The nanobody covered a mixed surface on UPF0270 protein PSPTO_1630 from Pseudomonas syringae pv. tomato: the N-terminal segment, the helical stretch after it, and a neighbouring patch of strand and loop. Acidic, polar and hydrophobic side chains lay close together there.

Target sequence: MLIPYDQLEPDTLTRLIEDFVTREGTDNGDETPLQTRVLRVRHALTKGQAVIFFDLESQQCQLMLKHDVPKEFFD

Starting nanobody: QVQLVESGGGVVQPGRSLRLSCAASGFTGNTLLMGWYRQAPGKQRELVARIFSRDGEINYADSVKGRFTISRDNSKNTMYLQMNSLKPEDTAVYYCAALAVEDGTNMPAYWGQGTQVTVSS

Structure prediction before any mutation:
């Protein structure tokens, strides 16, 4: 299910964003500072380009790009 | 620890109303949301209604919007689902659920045992 990002406590949201940025980056890839990448993801969340998805079966919460979410979860 | 206990299910005719209750205990205010889910025979479990603790935002499934109302009594730690204009397709086991937030990004889900709602003529 989709969870609005502003329903998470600030510390939880920050950690979720940091986990996402770490997974999407590589040591050989983008050299942009971590804090700048976190801010970009915050902007993406506020624009609805990124979403927070909670899977009830696995009980895992993860940040995903909107177009990566299966479309059945939007209706 | 956390316990969710549903009540109020039963057998009713189409067009009638039922009110489900979910008594919650063991919560300390670390809840992200509480909600009602239902599972009909041969179908996947689906969201019916949810309410967020931070600001009280409520979401309904389209199939129940305008007929069902979720509410919460914080003084009793009890959540309610008022189900009006019941239809045979509302027949399901209804589950109370809570999504907590614990250490880090640990977000365990807690479920009640379910209460049967049957709508038939």
């Amino acid at each position: 299910m989709l969870i609005p990002y502003d329903q998470l406590e600030p510390d939880t949201l920050t950690r979720l964003i940091e986990d996402f940025v770490t997974r999407e980056g590589t040591d050989n890839g983008d050299e942009t500072p971590l804090q700048t990448r976190v801010l970009r993801v915050r902007h993406a969340l506020t624009k609805g380009q990124a979403v927070i998805f909670f899977d009830l079966e696995s009980q895992q919460c993860q940040l995903m790009l909107k177009h990566d979410v299966p479309k059945e979860f939007f209706d | 620890q956390v316990q969710l206990v549903e009540s109020g299910g039963g057998v009713v005719q189409p067009g009638r109303s039922l009110r489900l209750s979910c008594a919650a205990s063991g919560f300390t205010g670390n809840t992200l949301l509480m909600g009602w889910y239902r599972q009909a025979p041969g179908k996947q479990r689906e969201l019916v209604a949810r309410i967020f603790s931070r600001d009280g935002e409520i979401n309904y499934a389209d199939s129940v919007k305008g007929r069902f109302t979720i509410s919460r009594d914080n003084s009793k730690n009890t959540m309610y689902l008022q189900m009006n204009s019941l239809k045979p397709e509302d027949t399901a086991v209804y589950y109370c659920a809570a999504l907590a937030v614990e250490d880090g990004t640990n977000m365990p889900a807690y479920w009640g045992q379910g209460t049967q709602v049957t709508v038939s003529s």

Every structure and binding effect described here was computed, not measured. Residues were numbered sequentially along each chain, without an antibody scheme. Each mutant was made from the reference, the best binder up to that point.

## Mutant 1: p.Glu57Arg

Binder Glu57, in CDR2, hydrogen-bonded to target Gln7. With p.Glu57Arg, predicted affinity was about the same, and the starting design remained the reference. Arginine formed a salt bridge with target Asp6, but two framework contacts with target Leu56 disappeared, so gains and losses may have cancelled.

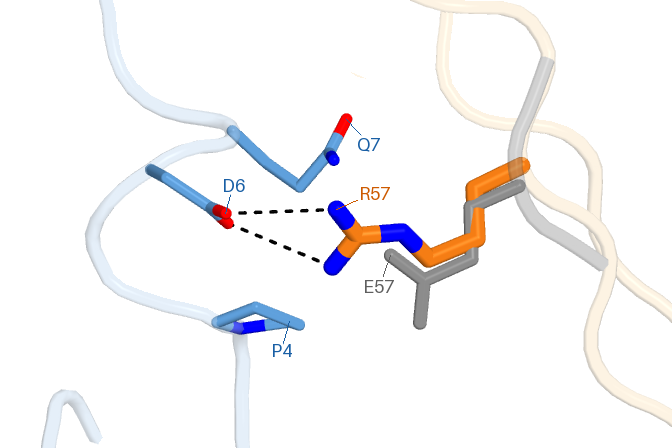
p.Glu57Arg, with the old side chain in gray, the new in orange, and target Pro4, Asp6 and Gln7 in blue. Here and below, any dashes link polar atoms that lie close in one sampled model; the text goes by what most predictions agree on, which may be fewer bonds.

## Mutant 2: p.Val101Thr

Val101, in CDR3, only grazed target Thr12. When p.Val101Thr was introduced, modelled binding held steady, and the mutation was dropped. Threonine just brushed target Glu9, suggesting that neither side chain contributed much.

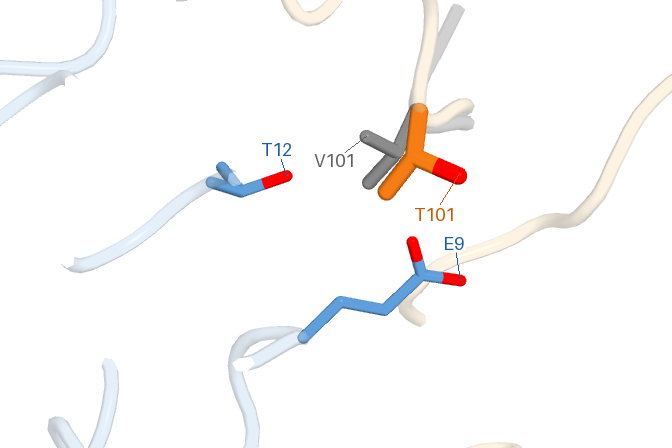
p.Val101Thr near target Glu9 and Thr12.

## Mutant 3: p.Ala109Met

Ala109, in CDR3, rested against target Gln59. The computed effect of p.Ala109Met on binding was positive, and this mutant became the reference. Methionine reached target Met1, Phe54 and Leu56, probably covering a hydrophobic patch that alanine was too short to fill. Binder Arg54 also gained a salt bridge with target Glu9.

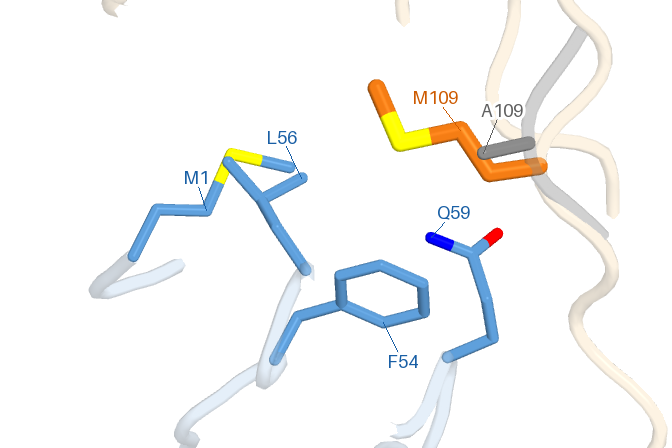
p.Ala109Met with target Met1, Phe54, Leu56 and Gln59.

## Mutant 4: p.Asp103Ser + p.Pro108Arg

Neither Asp103 nor Pro108, both in CDR3, touched the target consistently. Together, the mutations made predicted binding stronger, and both were carried forward. Ser103 still had no lasting contact and Arg108 only skimmed target Gln59, while binder Met107 gained packing against target Phe54. A more positive charge may have suited this acidic target, or the loop may have shifted, but neither mutation could be credited alone.

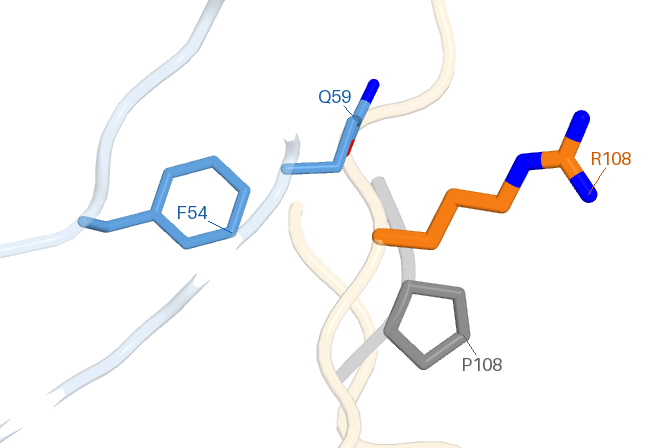
p.Pro108Arg near target Phe54 and Gln59.

## Mutant 5: p.Arg54Lys + p.Thr105Pro

In CDR2, Arg54 lay against target Gln7 and paired with Glu9; in CDR3, Thr105 contacted target Arg15 and Leu16. On this prediction, the pair would make binding no different, so it was not kept. Lys54 retained target Gln7 and traded the salt bridge for a hydrogen bond to the Asp6 backbone. Pro105 met target Leu16 and Asp19. The exchanges seemed to balance.

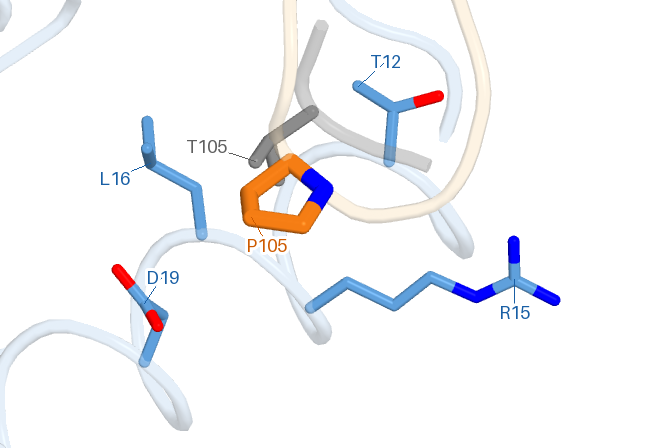
p.Thr105Pro beside target Thr12, Arg15, Leu16 and Asp19.

## Mutant 6: p.Glu57Arg

In the updated reference, binder Glu57 still hydrogen-bonded to target Gln7. The p.Glu57Arg mutant's computed affinity roughly matched that of the reference, which stayed. Arginine touched target Pro4 and paired with Asp6. An exposed salt bridge competes with water, which may explain the lack of benefit.

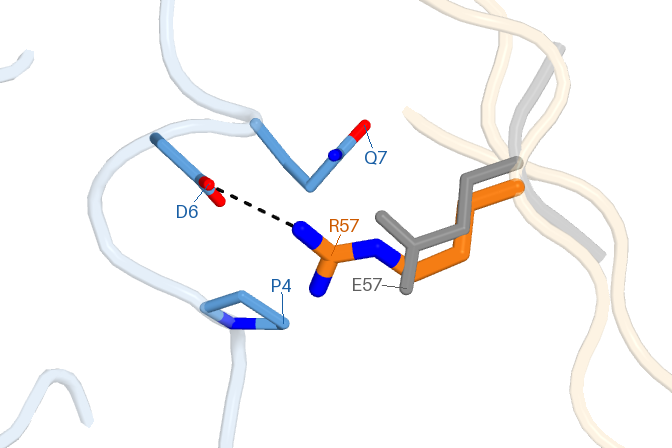
p.Glu57Arg with target Pro4, Asp6 and Gln7.

## Mutant 7: p.Met109Ser

Binder Met109 covered target Met1, Phe54 and Leu56, and its backbone hydrogen-bonded to Gln59. When p.Met109Ser was introduced, predicted binding declined, and methionine was retained. Serine added a hydrogen bond to target Gln59 but lost Met1 and Leu56. The extra bond apparently could not repay the lost coverage.

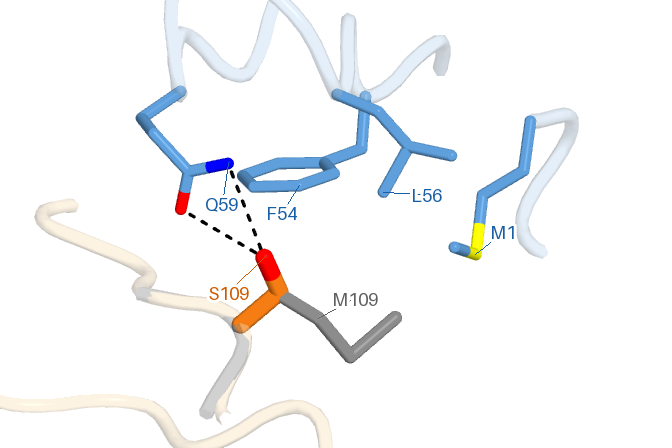
p.Met109Ser facing target Met1, Phe54, Leu56 and Gln59.

## Mutant 8: p.Met109Arg

Binder Met109 presented an uncharged chain to target Met1, Phe54 and Leu56. The modelled effect of p.Met109Arg on binding was strongly negative, and the mutant was discarded. Arginine still reached target Met1 and Leu56 but lost Phe54, and binder Thr105 left target Arg15. Placing a charge against this hydrophobic patch was probably costly.

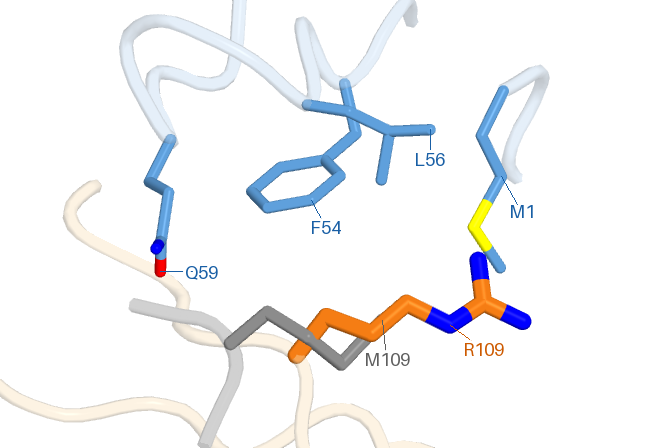
p.Met109Arg among target Met1, Phe54, Leu56 and Gln59.

## Mutant 9: p.Asp55His

Asp55, in CDR2, hydrogen-bonded to target Gln7. p.Asp55His made computed binding weaker and was set aside. Histidine leaned on target Gln7 and bonded to the Asp6 backbone instead, while binder Leu32 lost its Gln7 contact and binder Glu57 sat near the like-charged target Asp6. The ring may have disturbed the fit around the glutamine.

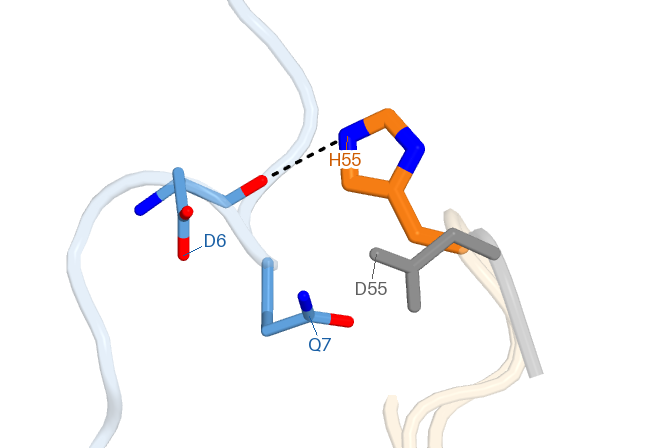
p.Asp55His beside target Asp6 and Gln7.

## Mutant 10: p.Met109Asn

Binder Met109 spanned target Met1, Phe54 and Leu56. On this prediction, p.Met109Asn would leave binding about the same, so the reference stood. Asparagine lost target Met1 but kept Phe54, Leu56 and the backbone bond to Gln59. A neutral residue reaching both Phe54 and Leu56 may have sufficed, helped by new contacts elsewhere, including a hydrogen bond from binder Thr105 to target Asp19.

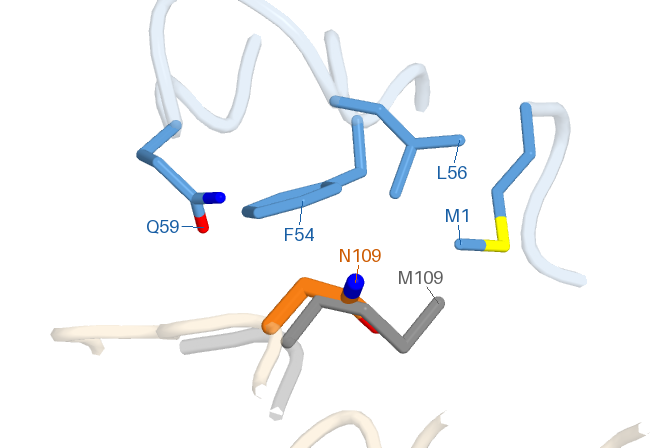
p.Met109Asn with target Met1, Phe54, Leu56 and Gln59.

## Mutant 11: p.Met107Ala

Met107, in CDR3, nestled against target Phe54 and Cys61. Predicted affinity with p.Met107Ala was far lower than that of the reference, which was retained. Alanine kept only target Phe54, and binder Met109 lost target Met1 and Phe54. Met107 therefore seemed both to fill space and to support its neighbour's packing.

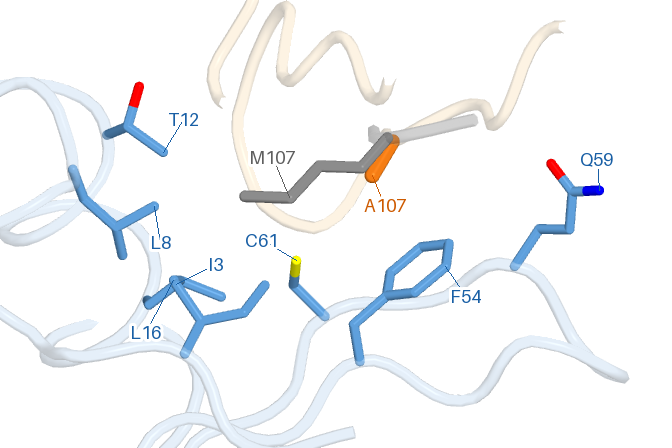
p.Met107Ala amid target Ile3, Leu8, Thr12, Leu16, Phe54, Gln59 and Cys61.

## Mutant 12: p.Asp55Asn

Binder Asp55 offered its carboxylate to target Gln7. When p.Asp55Asn was introduced, modelled binding held steady, and aspartate stayed. Asparagine preserved the hydrogen bond, suggesting that compact shape and hydrogen bonding mattered more here than charge.

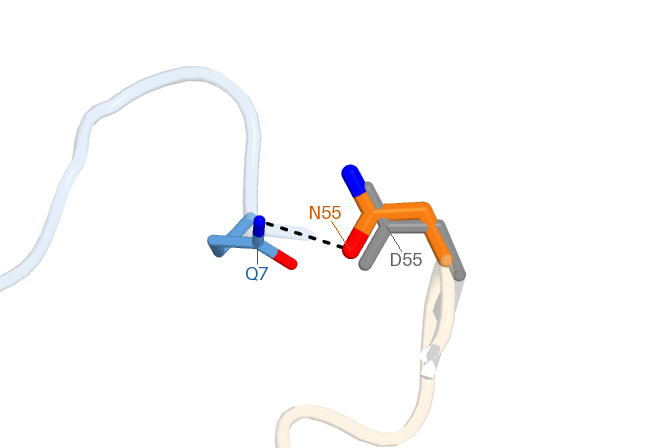
p.Asp55Asn next to target Gln7.

## Mutant 13: p.Gly104Asp + p.Thr105Leu

In CDR3, Gly104 lightly touched target Thr12 and Arg15, and Thr105 lay on target Arg15 and Leu16. The pair's predicted effect on binding was negative, and neither was kept. Asp104 only grazed target Arg15, while Leu105 kept threonine's contacts and added target Asp19. These contacts did not explain the decline.

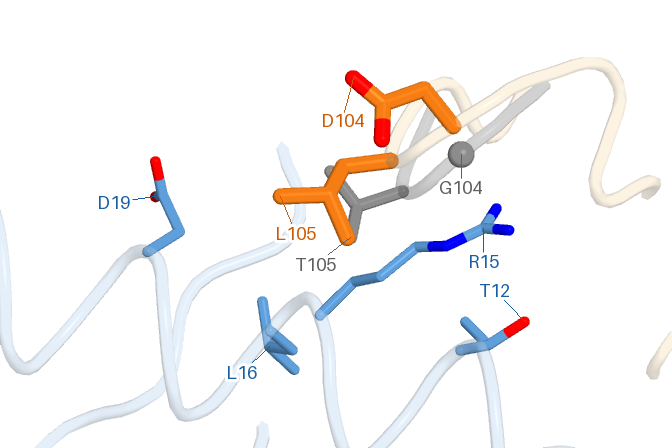
p.Gly104Asp + p.Thr105Leu along target Thr12, Arg15, Leu16 and Asp19.

## Mutant 14: p.Glu57Met

Binder Glu57 had target Gln7 as its hydrogen-bond partner. p.Glu57Met made computed binding slightly stronger and entered the reference. Methionine gave up that bond and settled against target Pro4. A nonpolar chain may have suited the proline ring a little better than either glutamate or arginine.

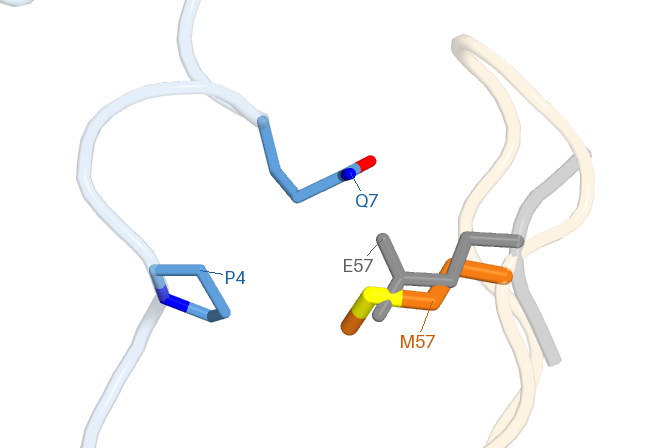
p.Glu57Met beside target Pro4 and Gln7.

## Mutant 15: p.Arg54Lys + p.Met57Arg

Binder Arg54 engaged target Gln7 and Glu9, and binder Met57 touched target Pro4. On this prediction, the pair would leave binding essentially unchanged, and it was not adopted. Both new residues contacted target Gln7; Lys54 bonded to the backbone of target Asp6 and Leu8, and Arg57 formed a salt bridge with Asp6. Losses, including the bond from binder Arg50 to target Leu2, may have offset these gains.

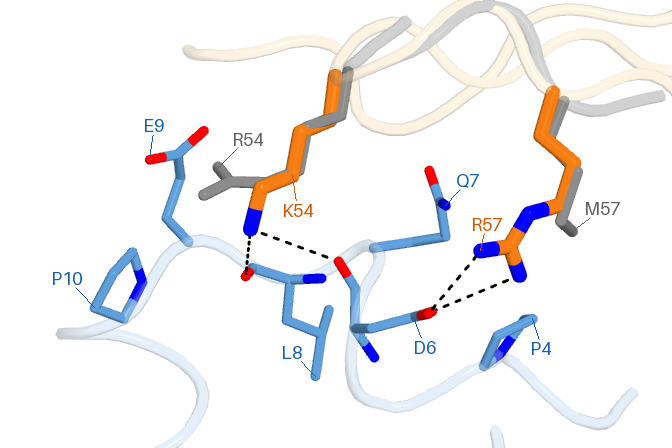
p.Arg54Lys + p.Met57Arg with target Pro4 and Asp6 through Pro10.

## Mutant 16: p.Ala100Leu

Ala100, in CDR3, had no persistent contact with the target. The p.Ala100Leu mutant's predicted affinity was slightly higher, and it became the reference. Leucine made no lasting contact either, so the interface offered no direct explanation.

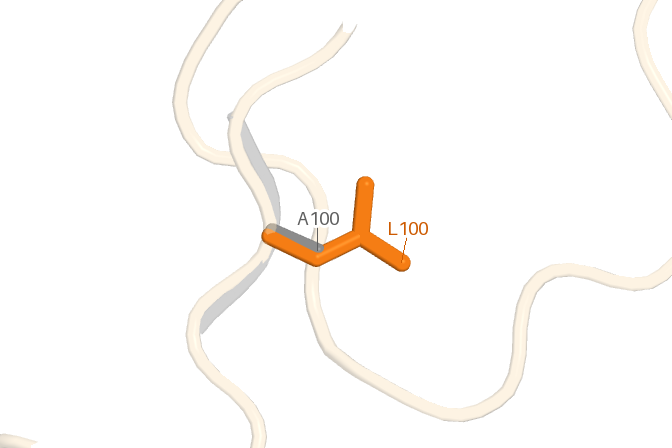
p.Ala100Leu, with no target residue near enough to draw.

## Mutant 17: p.Arg50Trp

Arg50, in CDR2, hydrogen-bonded to the backbone of target Leu2. When p.Arg50Trp was introduced, modelled binding declined sharply, and arginine was retained. Tryptophan lost that bond and pressed against target Met1, which binder Met109 no longer touched. The bulky ring probably both removed a polar anchor and disrupted nearby packing.

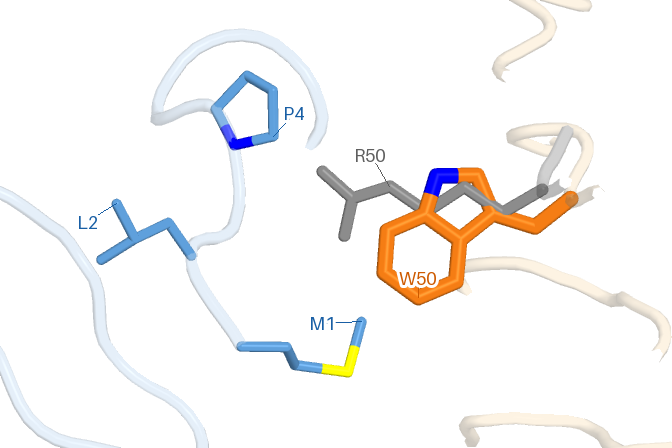
p.Arg50Trp near target Met1, Leu2 and Pro4.

## Mutant 18: p.Arg54Asp + p.Met109Phe

Binder Arg54 contacted target Asp6, Gln7 and Glu9, while binder Met109 covered target Met1, Phe54 and Leu56. The pair's computed effect on binding was negative, and the reference stood. Phe109 kept methionine's contacts, whereas Asp54 lost the salt bridge and scarcely reached target Asp6 and Gln7. An acid facing acidic residues was a plausible cause, although neither mutation was tested alone.

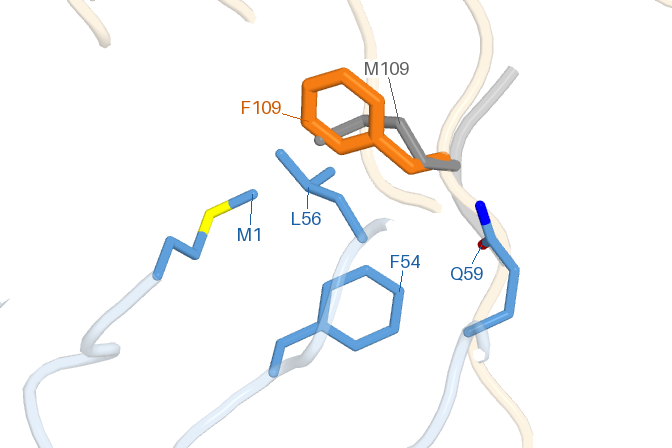
p.Met109Phe against target Met1, Phe54, Leu56 and Gln59.

## Mutant 19: p.Asp55His + p.Met109Gln

Binder Asp55 bonded to target Gln7, and binder Met109 lay across target Met1, Phe54 and Leu56. Together, the mutations made predicted binding weaker and were dropped. His55 again bonded to the target Asp6 backbone as binder Leu32 lost target Gln7, and Gln109 did not reach target Met1. Histidine had been unfavourable alone and might have accounted for the decline; glutamine's share remained unknown.

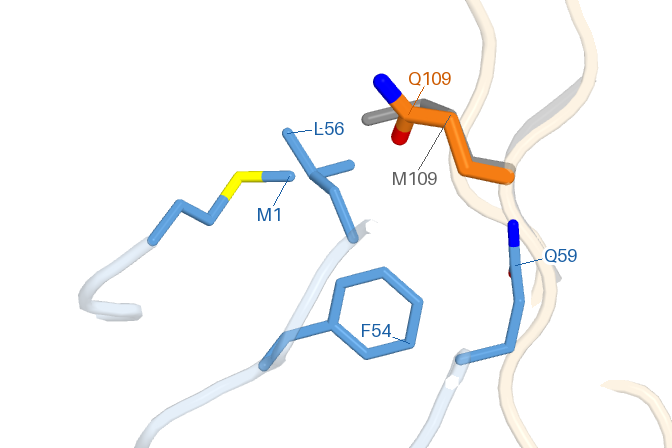
p.Met109Gln with target Met1, Phe54, Leu56 and Gln59.

## The resulting design

Mutant 16 was the best overall, carrying p.Glu57Met + p.Ala100Leu + p.Asp103Ser + p.Pro108Arg + p.Ala109Met. Its predicted binding was far better than that of the starting design, and its interface was modelled with confidence.

Final nanobody: QVQLVESGGGVVQPGRSLRLSCAASGFTGNTLLMGWYRQAPGKQRELVARIFSRDGMINYADSVKGRFTISRDNSKNTMYLQMNSLKPEDTAVYYCAALLVESGTNMRMYWGQGTQVTVSS

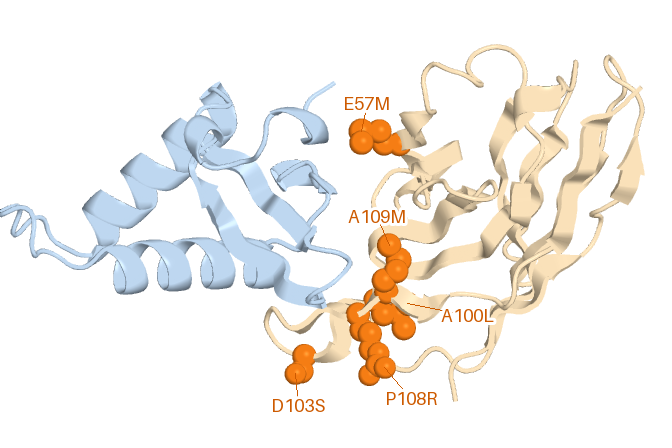
The whole final complex, with the target pale blue, the binder pale orange and the changed side chains as orange spheres.

In CDR3, the predictions favoured methionine at binder positions 107 and 109, covering target Met1, Phe54, Leu56 and Cys61, with asparagine tolerated at 109. They also favoured Ser103 and Arg108 as a pair and, slightly, Leu100, despite little direct contact. Binder Leu32, Phe52, Leu99 and Thr105 supplied further packing.

Along the target's N-terminal stretch, the predictions favoured binder Arg50 for its backbone hydrogen bond, aspartate or asparagine at 55 to meet target Gln7, probably a basic residue at 54 and, by a small margin, methionine at 57. They argued against alanine at 107, serine or especially arginine at 109, tryptophan at 50, histidine at 55, and the pairings of Asp104 with Leu105 and Asp54 with Phe109.